# Tuning a helical minibinder against ribosomal protein uL23

The target is large ribosomal subunit protein uL23 from the Patescibacteria group, possibly just one domain of it.

Target sequence: MDHNQIIVKPVITEKATALVEKNKYAFRVFLKATRSEVKKAIEKIYKVKVLKVNFIMVKSRKRRRGRVSGFSARWKKAIVTLKKGDKIEVFEGV

Starting binder: NKKIIRELIKLYKEAKKLAKRDPNAYILMALIMMAILLIRNGPDEEDIQKLLKQIKKNFKKAKKQGDKEVAKIAKQVYKALMKVLQ

Structure prediction before any mutation:
């Protein structure tokens, strides 16, 4: 629960998918999450070691038809670099 | 959705076997992992459609390159993920 509040969901873009080849994973994270909180969450959820976390603030203006207010909610992207040899496994615990 | 996740895990394991030598398989493995994570965390239609688009692109690239194993797996992944929208 706590870690699900830090890590919202994976980022689904071609660029994010390509990063997996470099052992980097892109996640949408809680806006106020710190790098330490993200590192701890990923390490606990996926049983991996995180070498570094880089944040990117993403504007929601990608809705291009959204002339409504123009200032849609921002969200924070975390690019998580894992220790070489560590991978996120999809069947953890089962 | 648990049945769909089990099917995706099976396909993930197949792609993982090929991924050491095949960049198409490595990308497909990553796409399947993202699909499973998305489904477990409450998928929305927009994200599922984005994922389907990437899987279709992977399928087309594999097919163009004569990569029959990856193309077969990618097709099965696409079909499995489509069930989430139904």
């Amino acid at each position: 629960m706590d870690h699900n509040q830090i890590i919202v969901k994976p980022v689904i873009t071609e660029k994010a998918t390509a990063l997996v080849e470099k052992n980097k994973y892109a996640f949408r994270v809680f806006l106020k999450a710190t790098r330490s909180e993200v590192k701890k969450a990923i390490e606990k959820i996926y049983k991996v070691k995180v070498l570094k976390v880089n944040f990117i603030m993403v504007k929601s203006r990608k809705r291009r038809r959204g002339r409504v207010s123009g200032f849609s909610a921002r969200w924070k992207k975390a690019i998580v670099t894992l220790k070489k040899g560590d991978k996120i496994e999809v069947f953890e615990g089962v | 959705n648990k049945k769909i996740i089990r099917e995706l895990i099976k396909l993930y394991k197949e792609a993982k076997k090929l991924a050491k030598r095949d960049p198409n398989a490595y990308i497909l493995m990553a796409l399947i992992m993202m699909a499973i994570l998305l489904i477990r965390n409450g998928p929305d239609e927009e994200d599922i459609q984005k994922l389907l688009k990437q899987i279709k692109k992977n399928f087309k690239k594999a097919k163009k390159q004569g990569d029959k194993e990856v193309a077969k797996i990618a097709k099965q992944v696409y079909k499995a993920l489509m069930k989430v929208l139904q």

The starting design is an 86-residue minibinder with helix 2 at the centre of its interface. Along that helix, A30 meets target V20, M34 meets target I12 and T17, and L37 reaches target P10 and Y46. Binder Y12, M33 and I36 gather around target V90. Helix 3 flanks target I12, with salt bridges from D47 to target K9 and from K57 to target E14.

All structures, and all verdicts on whether binding rises, falls or holds, come from computation rather than experiment. Each step modifies the best design so far, called the reference. Residues belong to the binder unless marked as the target's.

## Step 1: Y26K, M33L, L37M

Predicted binding is much stronger. In helix 2, the old L37 touches target P10 and Y46, while the longer methionine also reaches target F27 and I88, plausibly filling this hydrophobic patch better. K26 trades the tyrosine's packing and hydrogen bond to the target V20 backbone for a salt bridge with target E21. L33 keeps target I88 but gives up target Y25 and V90. The credit cannot be divided, and all three substitutions enter the new reference.

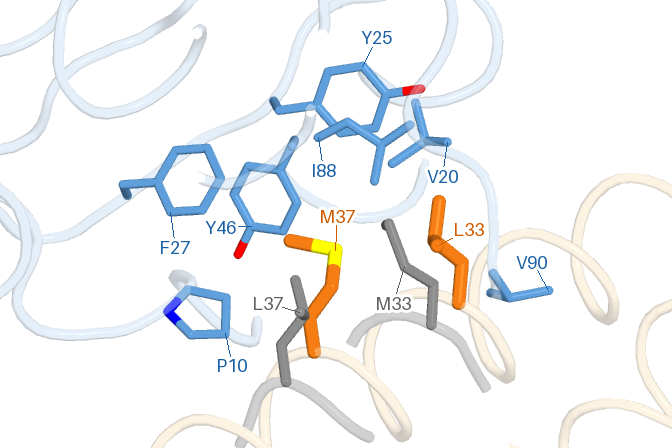
L37M and M33L near target P10, F27, Y46 and I88, with old side chains gray, new ones orange and target residues blue. Throughout, dashed lines are the polar contacts of just the one model drawn; the text goes by what most predictions agree on, which may be fewer bonds.

## Step 2: Y12A, L51F

This pair makes predicted binding much weaker. In helix 1, alanine hardly reaches target V90, where the tyrosine rested. F51, in helix 3, adds target P10 to its contact with target I12, but the pose shifts, separating M34 from target A16 and T17, and I36 from target V90. Lost support at one end or added bulk at the other could be responsible.

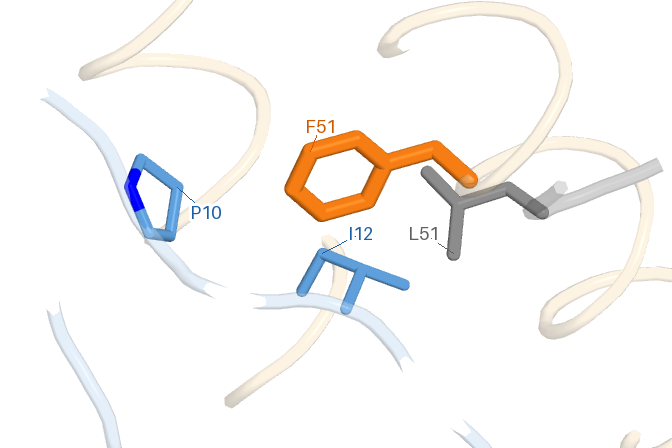
L51F beside target P10 and I12.

## Step 3: M34Q, K50S

Predicted binding is weaker, despite new hydrogen bonds. Q34 forms one with target T17 but loses the methionine's contact with target A16. S50 forms another with the target I12 backbone, replacing the lysine's packing there. These bonds may not repay the cost of stripping water from polar groups.

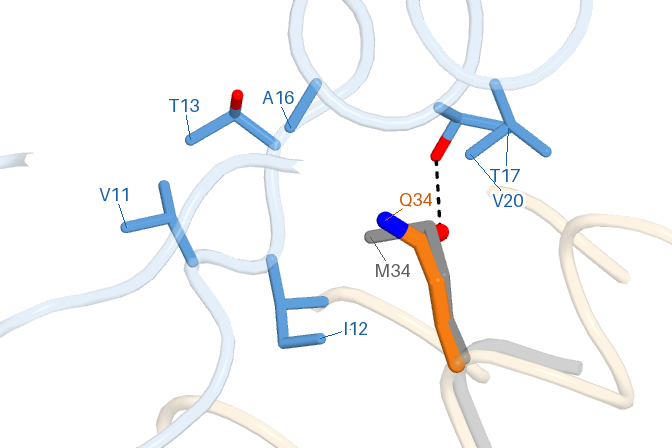
M34Q near target I12, A16 and T17.

## Step 4: L31F, R40P

The result is weaker predicted binding. L31 touches target T17, and the phenylalanine spreads onto target I12, T13 and E14 as well. Meanwhile M34 and D47 come off target I12, and the salt bridge from D44 to target K9 breaks. Proline removes R40's hydrogen bond to the target F91 backbone and may also distort helix 2.

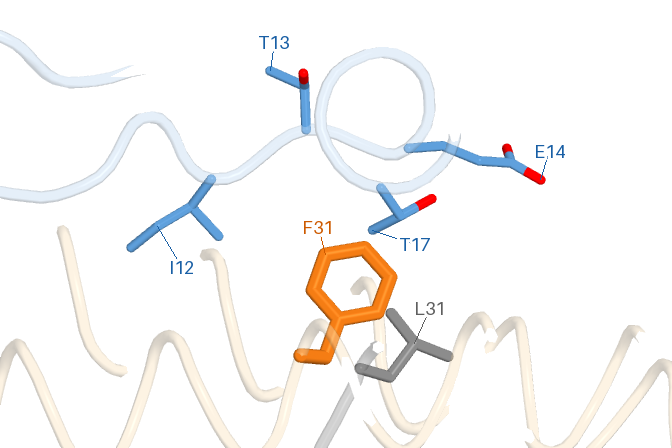
L31F against target I12, T13, E14 and T17.

## Step 5: Y12L, Q54I, K57H

Predicted binding weakens. I54 lies against target I12, T13 and E14 but cannot make the glutamine's hydrogen bond to target T17. Histidine, shorter than lysine and mostly uncharged, loses the salt bridge with target E14, and L12 only grazes target V90. The added packing seems a poor exchange for helix 3's polar interactions.

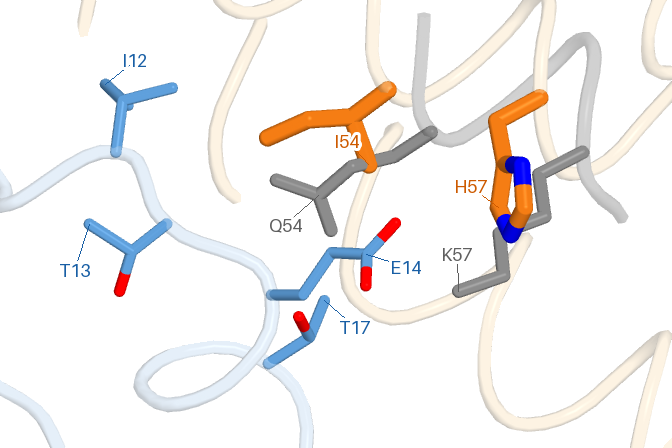
Q54I and K57H near target T13, E14 and T17.

## Step 6: R6E, L38E

Predicted binding falls sharply. R6 only brushes target E92, so little direct contact is lost there. L38, however, sits on target P10 and I12, and the glutamate scarcely engages either, or the nearby target K9. Putting a charge on this nonpolar surface is the likelier cause, although both substitutions also make the binder more acidic.

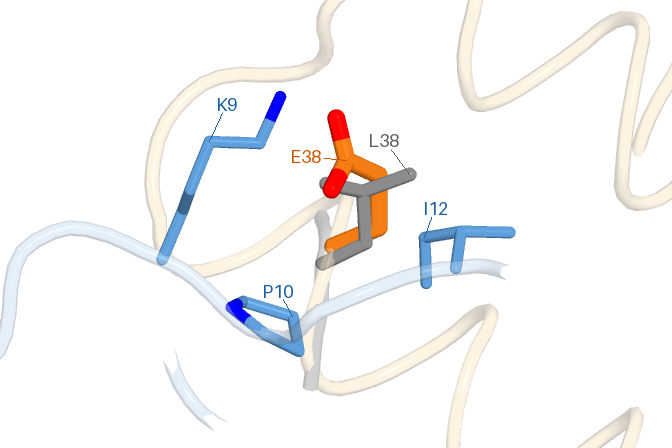
L38E near target K9, P10 and I12.

## Step 7: I9A, L33M, Q54M

Here predicted binding is weaker. I9 spans target V90, F91 and E92, whereas alanine retains only F91, and R40 also loses its bond to the target backbone there. M33 meets target I88 just as the leucine does. Like the earlier isoleucine, M54 gains packing on target I12 and T13 while forfeiting the hydrogen bond to target T17.

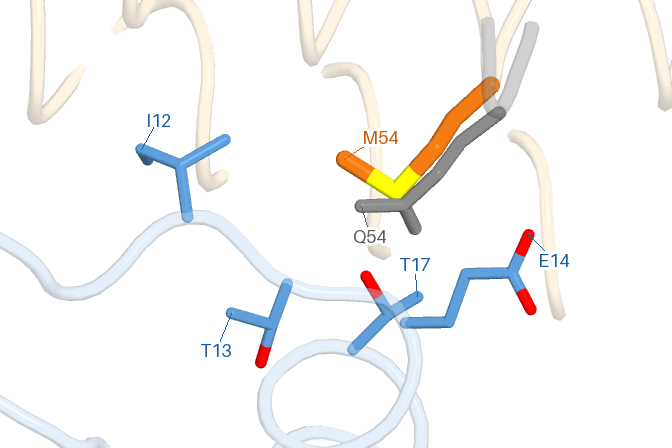
Q54M alongside target I12, T13, E14 and T17.

## Step 8: A30I, L33Y, L51M

Predicted binding is far weaker. I30 extends from target V20 to target T17 and E21. Y33 adds packing on target V20, Y25 and V90, plus hydrogen bonds to target Y25 and the target I88 backbone. M51 stays on target I12. Yet I9 and Y12 leave target V90, and L38 leaves target P10, suggesting that the larger central side chains displace existing contacts.

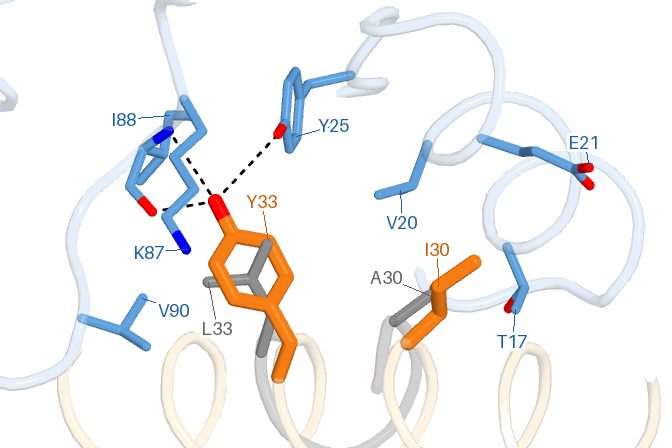
L33Y and A30I near target V20, Y25, I88 and V90.

## Step 9: Y12H, R40D, L51V

These substitutions leave predicted binding much weaker. H12 and V51 keep their predecessors' partners, target V90 and I12, but D40 has no stable contact to replace the arginine's hydrogen bond. M34 also moves from target I12, A16 and T17 to target P10, so the middle of the interface may be seated less well.

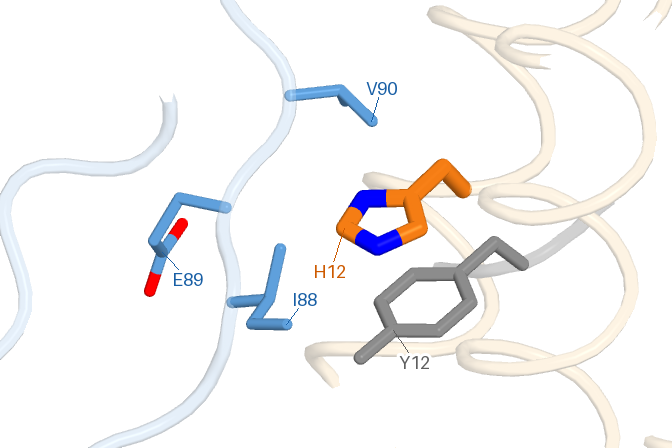
Y12H beside target I88, E89 and V90.

## Step 10: M34N, N41V, K57H

There is a large drop in predicted binding. The short, polar N34 keeps target I12 but loses target A16 and T17. H57 again gives up the salt bridge to target E14, and K50 comes off target I12. At position 41, contact moves from target P10 to target K9. As with glutamine, an amide at position 34 seems ill suited to these largely nonpolar surroundings.

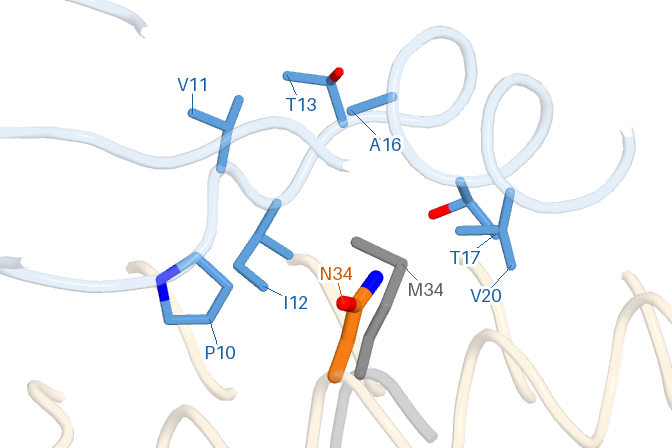
M34N near target I12, A16 and T17.

## Step 11: R6M, K16S, R40Y

Predicted binding is weaker, even though S16 removes a positive charge close to target K87. M6 makes no lasting contact, little change from the arginine. Y40 exchanges the backbone hydrogen bond for packing on target I45 and F91, while I9, Y12 and I36 all lose target V90. Uncovering that valine may outweigh the gains.

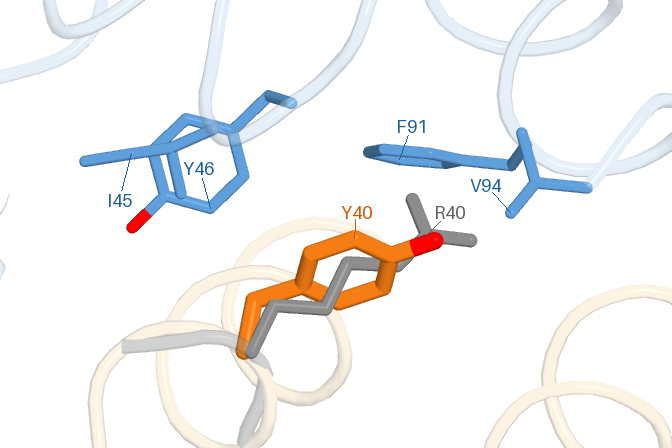
R40Y near target I45 and F91, with the old binder superimposed on the new pose.

## Step 12: R40S, K50L

The pair gives weaker predicted binding. S40 loses the bond to the target F91 backbone and only skims target V94. L50, though hydrophobic, makes less contact with target I12 than the lysine does. Both original side chains may be useful for their reach.

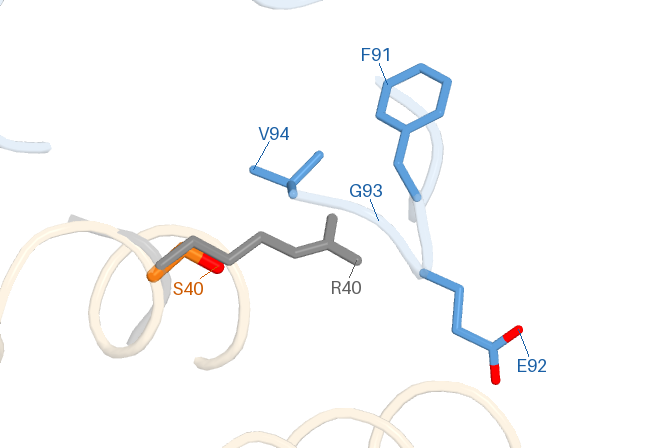
R40S near target F91 through V94.

## Step 13: M34I, Q54D

Predicted binding weakens greatly. I34 keeps target A16 and T17 but loses target I12. D54 drops the hydrogen bond to target T17 and puts a negative charge beside target E14, where repulsion is expected. R40 gains contacts with target V94, apparently too little to compensate.

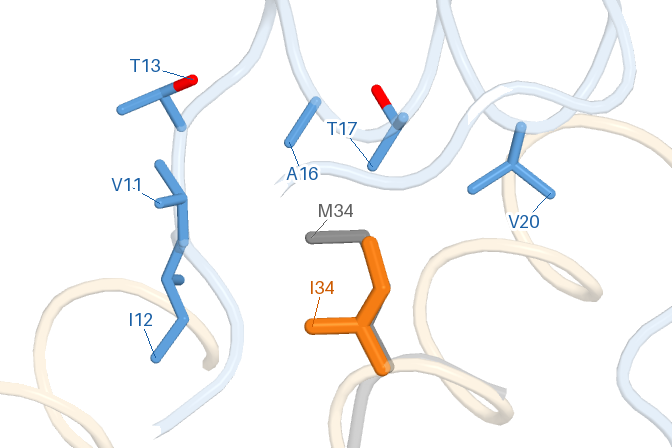
M34I near target I12, A16 and T17.

## Step 14: M34I, I36Q

Predicted binding is stronger. I34 now touches target P10 and T17, in place of the methionine's target I12, A16 and T17. Q36 stays against target V90, and Q54 gains a hydrogen bond to the target T13 backbone. The contacts do not show which substitution helps, but the shared M34I points to Q54D as the likely liability in step 13. Both substitutions are carried into the new reference.

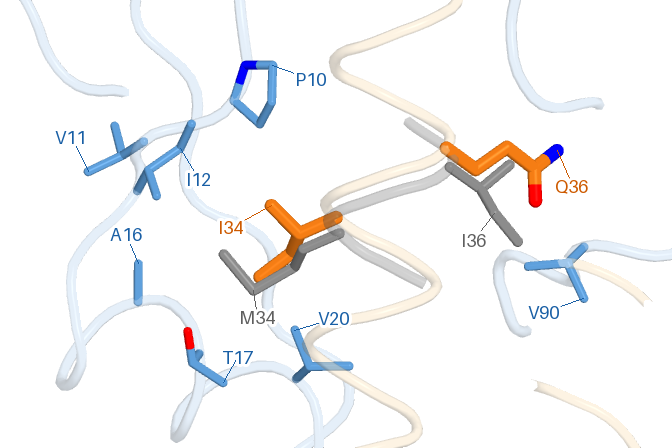
M34I and I36Q with target P10, I12, T17 and V90.

## Step 15: Q36E, L51W

Predicted binding becomes much weaker. E36 still meets target V90, now bringing a charge toward a region containing the acidic target E89 and E92. W51 extends from target I12 to target T13, and Q54 loses its hydrogen bonds to both target T13 and T17. The bulky ring may be crowding out the glutamine.

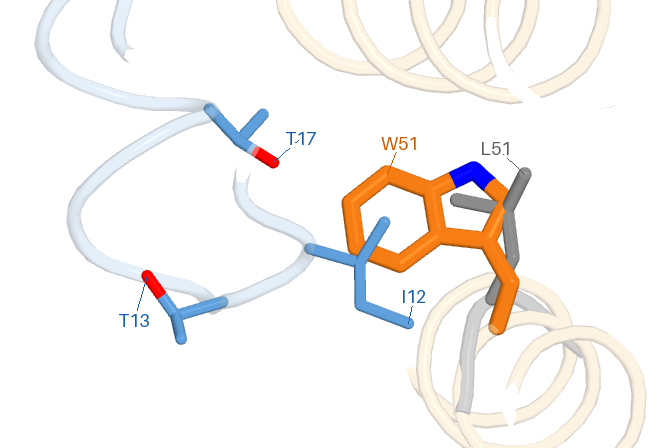
L51W beside target I12, T13 and T17.

## Step 16: I27G, K50M

The outcome is weaker predicted binding. Position 27 makes only marginal contact before and after. M50 settles on target I12, which the lysine only grazes in this reference, and Q54's backbone hydrogen bond moves from target T13 to target I12. These contacts do not explain the loss, though glycine could destabilize helix 2.

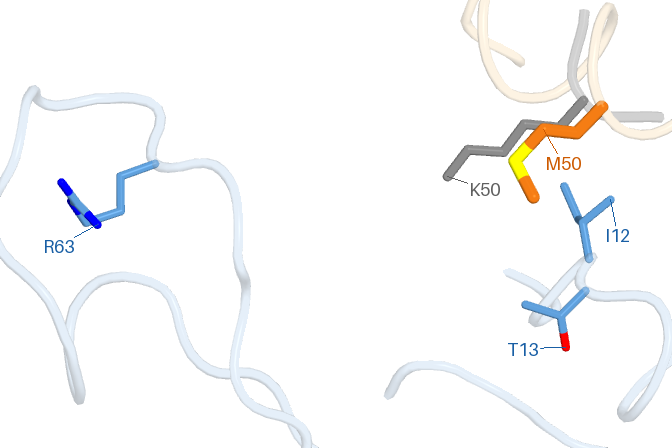
K50M near target I12 and T13.

## Step 17: L31I, N41V

Predicted binding is essentially unchanged. I31 has a lighter contact with target T17 than the leucine, while V41 rests on target K9, where the asparagine only brushes target I7 and V8. Either both changes are tolerated or their effects cancel, and the reference stays as it is.

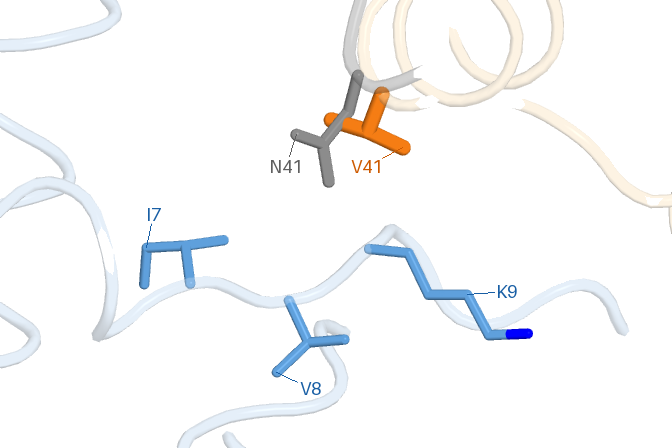
N41V beside target I7, V8 and K9.

## The resulting design

The best design comes from step 14 and carries Y26K, M33L, M34I, I36Q and L37M. Its predicted binding is much stronger than that of the starting design, and its interface is modelled with confidence.

Final binder: NKKIIRELIKLYKEAKKLAKRDPNAKILMALILIAQMLIRNGPDEEDIQKLLKQIKKNFKKAKKQGDKEVAKIAKQVYKALMKVLQ

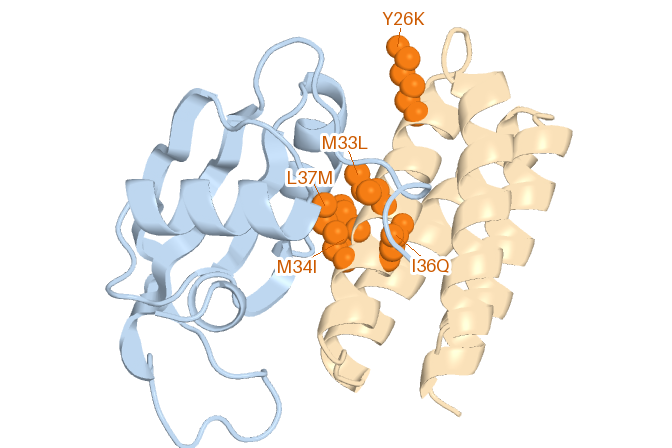
The whole final complex, with the target pale blue, the binder pale orange and side chains that differ from the start as orange spheres.

## What this target wants

Because the substitutions came in groups, these preferences are inferences. The predictions favor a nonpolar core of moderate-sized side chains. M37 reaches target P10, F27, Y46 and I88, while I34, L38 and L51 cover the surface around target P10, I12 and T17. A small A30 sits on target V20, and L31 on target T17. Target V90 is covered by I9, Y12, L33 and an uncharged Q36.

Around that core, the predictions favor matched polar partners: K26 with target E21, D47 with target K9, K57 with target E14, and Q54 hydrogen-bonding to target T17 and the target T13 backbone. R40 and K50 also look worth keeping, since every variant replacing either has weaker predicted binding, although neither is a main contact in the final model.

The predictions disfavor amides at position 34, acids at 36, 38, 40 or 54, extra bulk at 30, 31, 33 or 51, and proline or glycine in helix 2. New contacts are a poor guide when they come at the cost of packing on target V90 or the hydrogen bonds of Q54.